Biochemist: The target is bacterial 6-carboxy-5,6,7,8-tetrahydropterin synthase: MENTMYELMVRSNFAAAHQLREIGGSCEQLHGHTWKVEVFLQGEELEEKGILMDFRKVRSIVKKRIDKLDHHYLNDVLEGMNPTTENLARYLFEKLQESICSEGAKLSKIRVWESDDACVSYEKPYLVSGISYLEKKKKKKKA

The starting binder is a nanobody of 113 residues: EVQLVESGGGVVQPGGSLRLSCVASRITFSSVWMAWYRQTPGNQRDWLATIDSAFNTGYADSVKGRFTVSRDNAKNTVYLQMNSLRPEDTALYYCRDPINEYWGQGTLVTVSS

Structure prediction before any mutation:
Amino acid sequence: MENTMYELMVRSNFAAAHQLREIGGSCEQLHGHTWKVEVFLQGEELEEKGILMDFRKVRSIVKKRIDKLDHHYLNDVLEGMNPTTENLARYLFEKLQESICSEGAKLSKIRVWESDDACVSYEKPYLVSGISYLEKKKKKKKA
Amino acid sequence: EVQLVESGGGVVQPGGSLRLSCVASRITFSSVWMAWYRQTPGNQRDWLATIDSAFNTGYADSVKGRFTVSRDNAKNTVYLQMNSLRPEDTALYYCRDPINEYWGQGTLVTVSS
Repeated sequence: MENTMYELMVRSNFAAAHQLREIGGSCEQLHGHTWKVEVFLQGEELEEKGILMDFRKVRSIVKKRIDKLDHHYLNDVLEGMNPTTENLARYLFEKLQESICSEGAKLSKIRVWESDDACVSYEKPYLVSGISYLEKKKKKKKA
Repeated sequence: EVQLVESGGGVVQPGGSLRLSCVASRITFSSVWMAWYRQTPGNQRDWLATIDSAFNTGYADSVKGRFTVSRDNAKNTVYLQMNSLRPEDTALYYCRDPINEYWGQGTLVTVSS
């Protein structure tokens, strides 16, 4: 029997302003974007109902985080780091990872679109050392 | 399980300097962001400075040019060098992991004659 890997993606967007500092020139002007965020989960095992994770639950987790960005000034949200698309992608990955992990799935990638044709993806290597994600899921289910 | 421990606070005269340290444990320090905040009684914590894993820094306007944040990943330590201190800088100073939302317990800085 071959192992399979499922990948689940949900998309969300938000409108927020940012200001890119230390780039020089007129680049320091405040401006806004509609940001598109794609959140990717991976897993090899399905739950009893044959799903990796309920889309509604995934959307709820993502929406809860995205709402903290929507209509905000990203410079404040990122606590002083320059709100580049790269830093935003990493920020979202780090913020969502614990929430996703506590529900028994692995967050694999965050993709952030700055425009219709330009994006940055942030991806962390999947490490199965100690099977920490699976152990948390098993303890949660048995509890 | 992350612990952040600040040190280096104390009493200093106006115009003086102090260097704060924050040692982090149980964290992959080289891959995280670290920030400094301060708080006066009755007020919210104010953001001061942040340093990311690539050593990029950001500063609040109120401290830019006087305060410098740095990190030593081999020692799991972030520093805040504070120069030209004023009585208004008197506060409890915290280090923070903004991503995992952990706070240290704080170190007191008093600037007075």

Where does it sit?

Structural biologist: On the target's E79–M81 loop and the nearby helical residues L78, N87, R90, Y91, E94 and K95. Binder W33 lies against a patch around target M81 and Y91, while binder D52, R96 and E101 pair with the surrounding charges. Numbering is sequential along each chain, with no antibody scheme. Every structure here is computer-generated, and the effects on binding are predicted from those models rather than measured.

Biochemist: Take that design as our template, the best so far. Do F29->S and S53->D make it a weaker binder?

Structural biologist: Far stronger, in fact, by prediction. In CDR2, S53 hydrogen-bonds to target R90, and aspartate turns that into a salt bridge. Position 29, in CDR1, has no steady target contact as either residue. Elsewhere, binder V32 comes to rest against target E94, and binder R96 loses its packing against target E79 but keeps their salt bridge. The new charge pair is the likelier cause, though the mutations arrive together. Both go into the template.

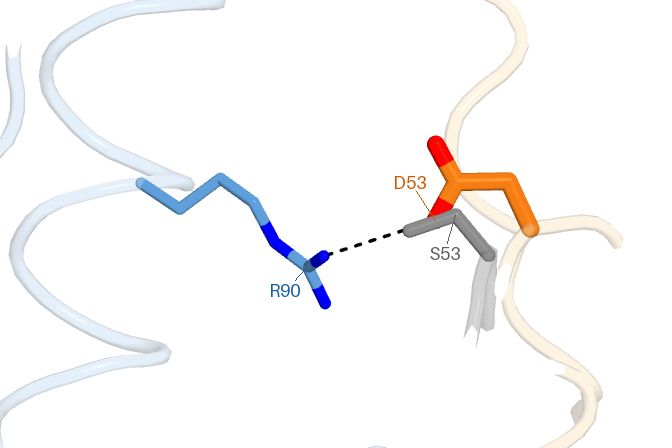
Binder S53->D beside target R90, with the old side chain gray, the new one orange and target residues blue. Each close-up shows one of several predicted models, with close polar atoms joined by dashes; some don't hold up in repeat predictions, and the text doesn't count them.

Biochemist: Would swapping the template for a variant with V32->L, A35->Q and R96->L improve our hit?

Structural biologist: No, a large setback is predicted, with no reliable placement on the target. In the template, V32 touches target E94, A35 grazes target E79, and R96 pairs with that same glutamate. Leucine cannot replace arginine's charge, which may matter, but the two enlarged side chains could also contribute.

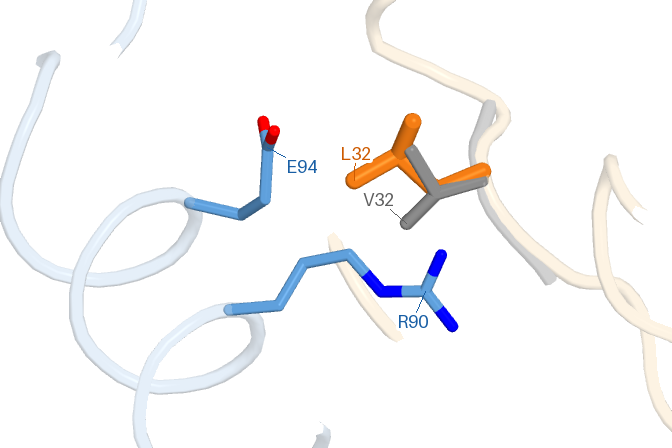
Binder V32->L near target R90 and E94, with the variant overlaid on the template's pose.

Biochemist: Is the variant with V32->I and P98->W stronger or weaker than the template?

Structural biologist: Much weaker, as modelled. I32 keeps the contact with target E94 and adds R90. In CDR3, P98 lies against target E79 and makes a backbone hydrogen bond to K95; tryptophan instead meets target V77, L78, Y91 and K95 and hydrogen-bonds to E79. Binder Y37 gains packing against target E79, while binder I99 loses target Y91. With so much added contact, the interface doesn't readily explain the drop.

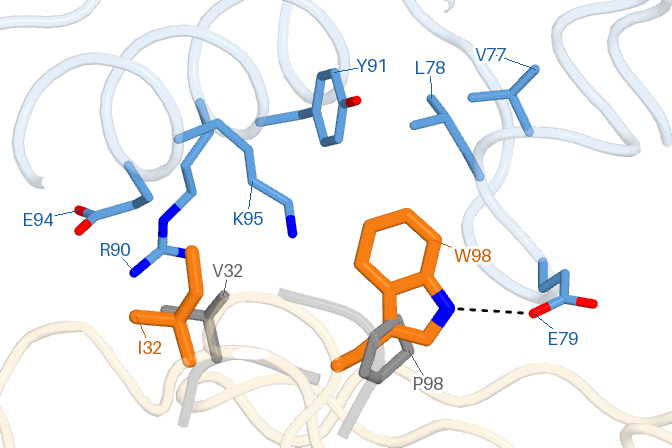
Binder P98->W and V32->I among target V77, L78, E79, R90, Y91, E94 and K95.

Biochemist: Can S29->F, S30->R and P98->L be regarded as beneficial for engaging the target?

Structural biologist: No, they are predicted to be highly detrimental, and no convincing complex emerges. Neither serine has a lasting target contact in the template. P98 does, with target E79 and K95, and its ring restrains the backbone. Leucine might loosen CDR3, but I can't separate that from the CDR1 mutations.

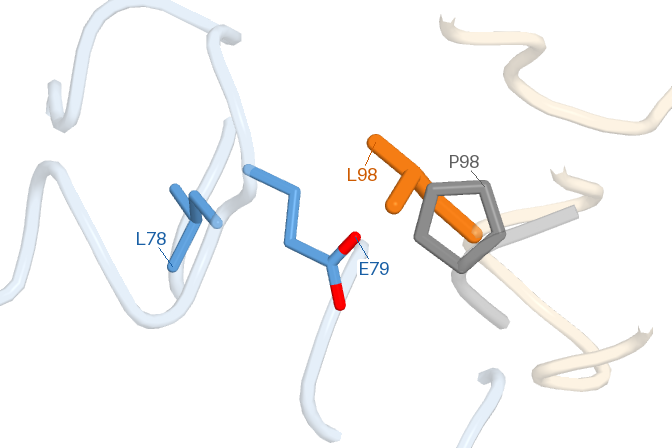
Binder P98->L near target L78 and E79, superimposed on the template's pose.

Biochemist: I wonder whether W33->F with N56->V weakens the binder.

Structural biologist: Yes, greatly, according to the prediction, and its position becomes uncertain. The template's W33 presses against target M81 and Y91, whereas N56 only brushes M81. Phenylalanine is still aromatic, but its smaller ring may cover that patch less well. The valine's share is unknown.

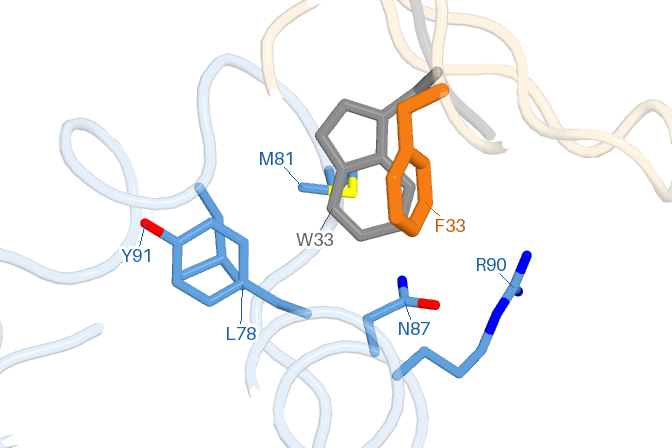
Binder W33->F with target L78, M81, N87, R90 and Y91.

Biochemist: Would adopting I99->L and E101->W be an improvement?

Structural biologist: No, the computed result is a major setback, without a dependable pose. In the template, I99 rests on target Y91 and E94 and bonds through its backbone to K95, while E101 forms salt bridges with target R65 and K95. Tryptophan gives up that negative charge, and leucine moves the side chain's branch point. Either could unsettle this end of CDR3.

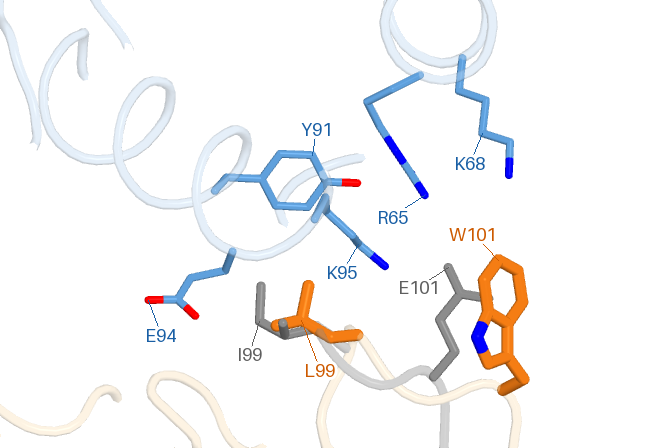
Binder I99->L and E101->W, laid onto the template's pose, with target R65, K68, Y91, E94 and K95.

Biochemist: What about W33->Y with G58->L: stronger or weaker?

Structural biologist: Expected to be far weaker. The template's W33 contacts target M81 and Y91, and G58 just reaches target G80. Tyrosine offers a smaller ring and a polar hydroxyl, which may suit that largely hydrophobic patch poorly. The variant has no trustworthy placement, so I can't say what the leucine touches.

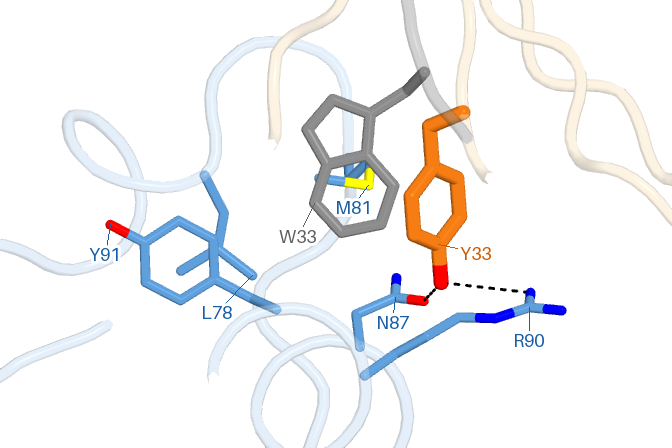
Binder W33->Y with target L78, M81, N87, R90 and Y91.

Biochemist: Do S30->P and I51->P benefit target engagement?

Structural biologist: No, the prediction is strongly unfavorable, with no clear binding arrangement. Neither original residue holds a steady contact with the target, so lost contacts don't explain it. Proline restricts the backbone and removes its amide hydrogen, so the nanobody's own shape may suffer.

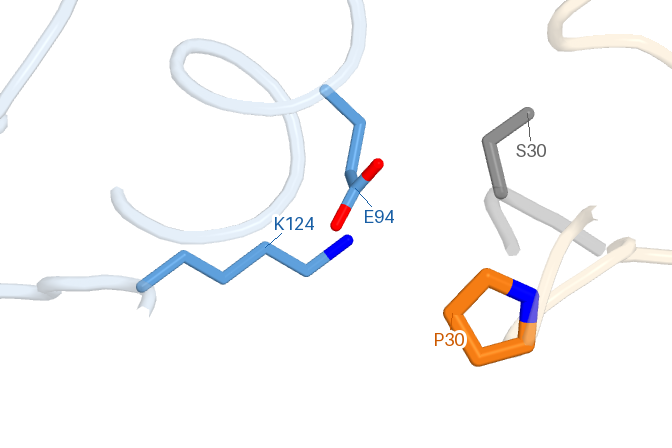
Binder S30->P, placed in the template's pose, with target E94 and K124.

Biochemist: Does a variant with R96->K and E101->Y come out stronger or weaker?

Structural biologist: Far weaker in the prediction, and its pose is unresolved. The template's R96 pairs with target E79, and its E101 with target R65 and K95. Lysine stays positive but has less reach and fewer hydrogen-bond donors than arginine, while tyrosine is neutral. Disturbed charge pairing is a plausible cause at either position.

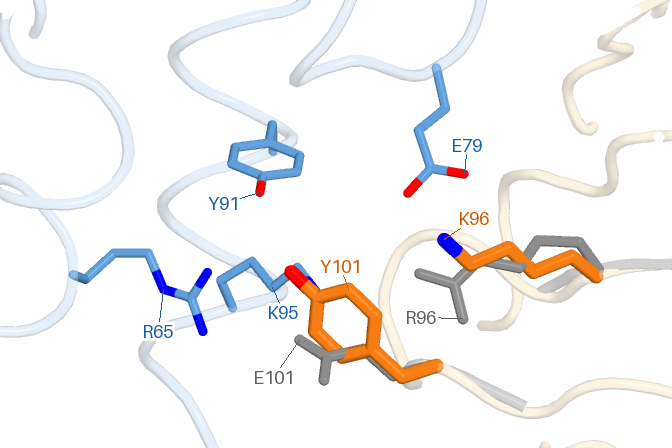
Binder E101->Y and R96->K, overlaid on the template's pose, with target R65, E79, Y91 and K95.

Biochemist: Would we gain by switching to S29->F, D53->S and P98->L?

Structural biologist: No, we would expect a large loss, and the model finds no reliable fit. The first two mutations restore the starting residues, removing the charge that pairs with target R90. The third replaces the proline next to target E79. Undoing the earlier gain probably contributes, though the leucine may too.

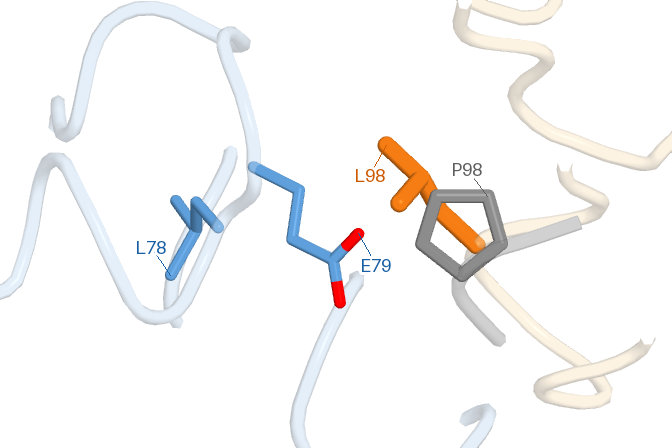
Binder P98->L beside target L78 and E79, with the variant set in the template's pose.

Biochemist: Is the combination of S30->R, G58->S and P98->M stronger or weaker than the template?

Structural biologist: Much weaker, as computed. Position 30 still has no steady partner. S58 now touches target G80 and hydrogen-bonds to its backbone, while M98 keeps the backbone bond to target K95 but loses proline's contact with E79. Binder W47 and T50 both lose their hydrogen bonds to the target's E79 backbone, and T50 also leaves target M81. Those losses along the loop may outweigh the new bond.

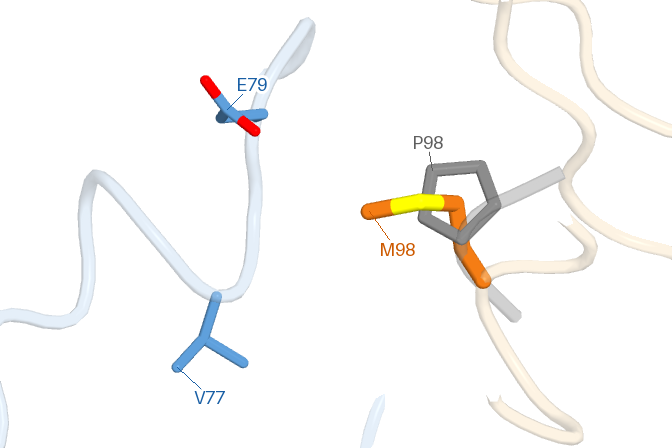
Binder P98->M with target V77 and E79.

Biochemist: Can we count S30->G, D53->V and I99->F as beneficial?

Structural biologist: No, they are modelled as very harmful, leaving the binder's placement in doubt. Valine cannot make D53's salt bridge to target R90. Phenylalanine puts a broad ring where I99 fits against target Y91 and E94, and glycine adds flexibility at a position with no stable contact. The lost charge is a reasonable suspect, but it isn't isolated.

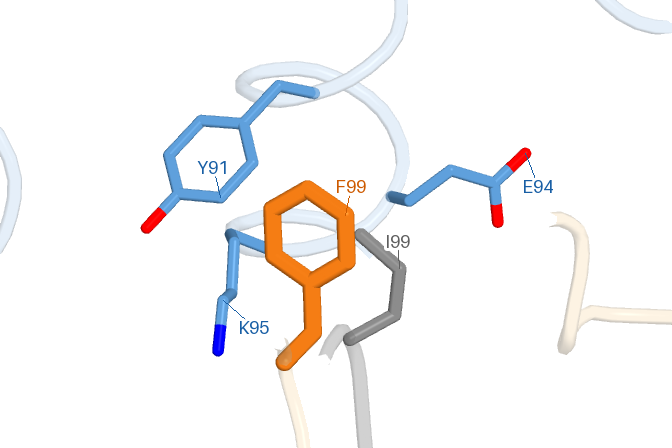
Binder I99->F, superimposed on the template's pose, with target Y91, E94 and K95.

Biochemist: Could you tell me whether D52->E and R96->T make a weaker binder?

Structural biologist: Yes, a far weaker one is predicted, with no settled pose. The template's D52 touches target M81 and pairs with R90; glutamate keeps the charge but is a carbon longer, which may spoil the geometry. Threonine cannot make R96's salt bridge to target E79. Every replacement of R96 so far fares badly, though always alongside other mutations.

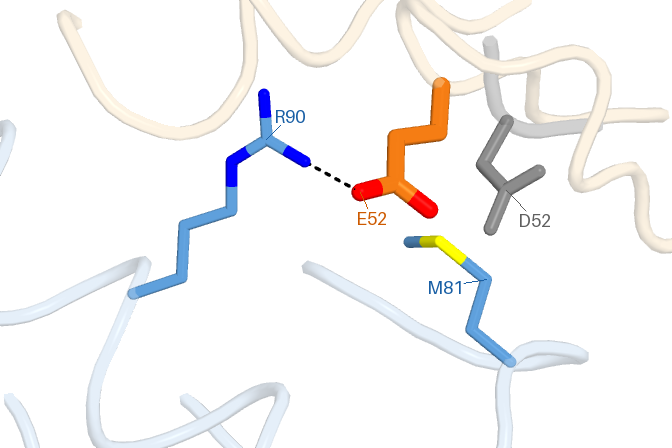
Binder D52->E with target M81 and R90.

Biochemist: Would trading the template for V32->I, G58->L and P98->W improve our hit?

Structural biologist: Yes, an improvement is predicted, and this becomes the template. I32 adds target R90 to its contact with E94. Where glycine hardly reaches target G80, L58 lies against R21, M81 and N82. W98 exchanges proline's limited contacts for a spread across target L78, E79, G80, M81 and Y91, plus a hydrogen bond to the E79 backbone.

The pose also shifts. Binder Y37, W47 and T50 give up their hydrogen bonds to target E79, T50 bonds to the target's G80 backbone instead, and binder W33 gains target N87. Since V32->I and P98->W fare so poorly without it, G58->L makes the difference in this background, perhaps by favoring a pose that suits the tryptophan. It is no general remedy, given its poor showing with W33->Y.

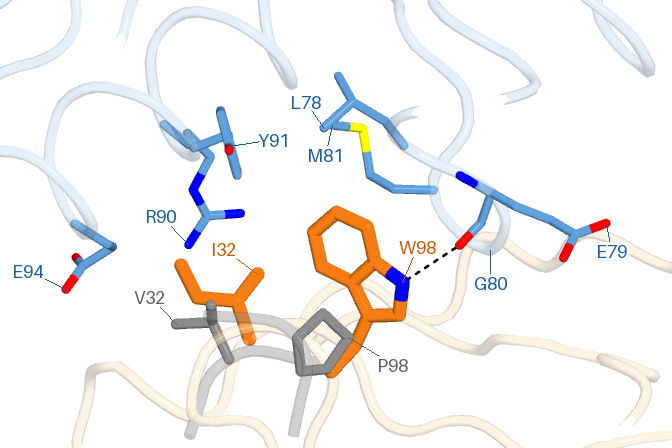
Binder P98->W and V32->I among target L78, E79, G80, M81, R90, Y91 and E94.

Biochemist: Against that template, is the variant with W33->Y, D53->S and W98->L stronger or weaker?

Structural biologist: Predicted to be much weaker. Y33 keeps target M81 and N87, adding a hydrogen bond to N87, but loses R90 and Y91. S53 reduces the salt bridge with target R90 to a hydrogen bond, and L98 retains only target G80 and M81. Binder Y37 regains its bond to target E79, apparently too little to offset the lost aromatic surface and charge.

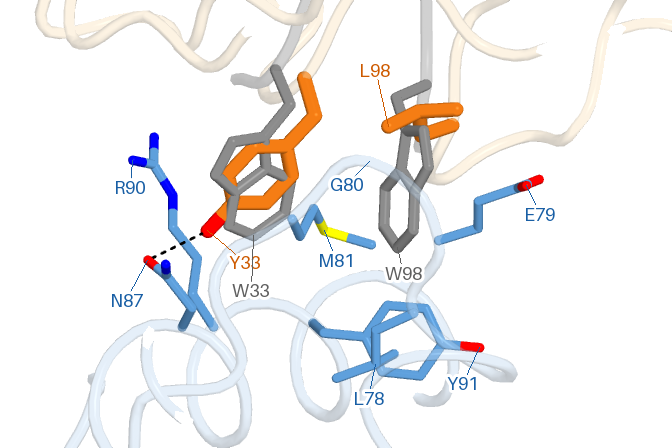
Binder W98->L and W33->Y among target L78, E79, G80, M81, N87, R90 and Y91.

Biochemist: Which design is best overall?

Structural biologist: The one carrying F29->S, V32->I, S53->D, G58->L and P98->W. It is predicted to bind far better than the start, with moderate confidence in its modelled interface. Its sequence is: EVQLVESGGGVVQPGGSLRLSCVASRITSSSIWMAWYRQTPGNQRDWLATIDDAFNTLYADSVKGRFTVSRDNAKNTVYLQMNSLRPEDTALYYCRDWINEYWGQGTLVTVSS

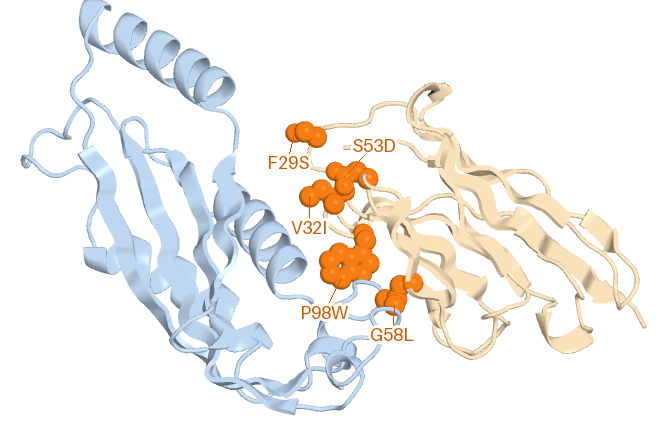
The whole final complex, with the target pale blue, the binder pale orange and side chains that differ from the start as orange spheres.

Biochemist: So what does this target want from a binder?

Structural biologist: The predictions favor broad hydrophobic coverage around target M81 and Y91, from tryptophans at binder positions 33 and 98, supported by leucine at 58. Branched aliphatic side chains line the helix, with binder I32 against target R90 and E94, and binder I99 against Y91, E94 and K95. Binder W47 and T50 hold the loop around target G80. Complementary charges ring this core: binder D53 with target R90, binder E101 with target K95, and binder K64 with target E22.

They disfavor variants that shrink W33, remove the acids at 53 or 101, replace R96 or I99, or put prolines at 30 and 51, although each warning comes from combined mutations. They also argue against judging a bulky residue by its contacts alone: W98 touches plenty of target in either pose, but is favored only with L58 present.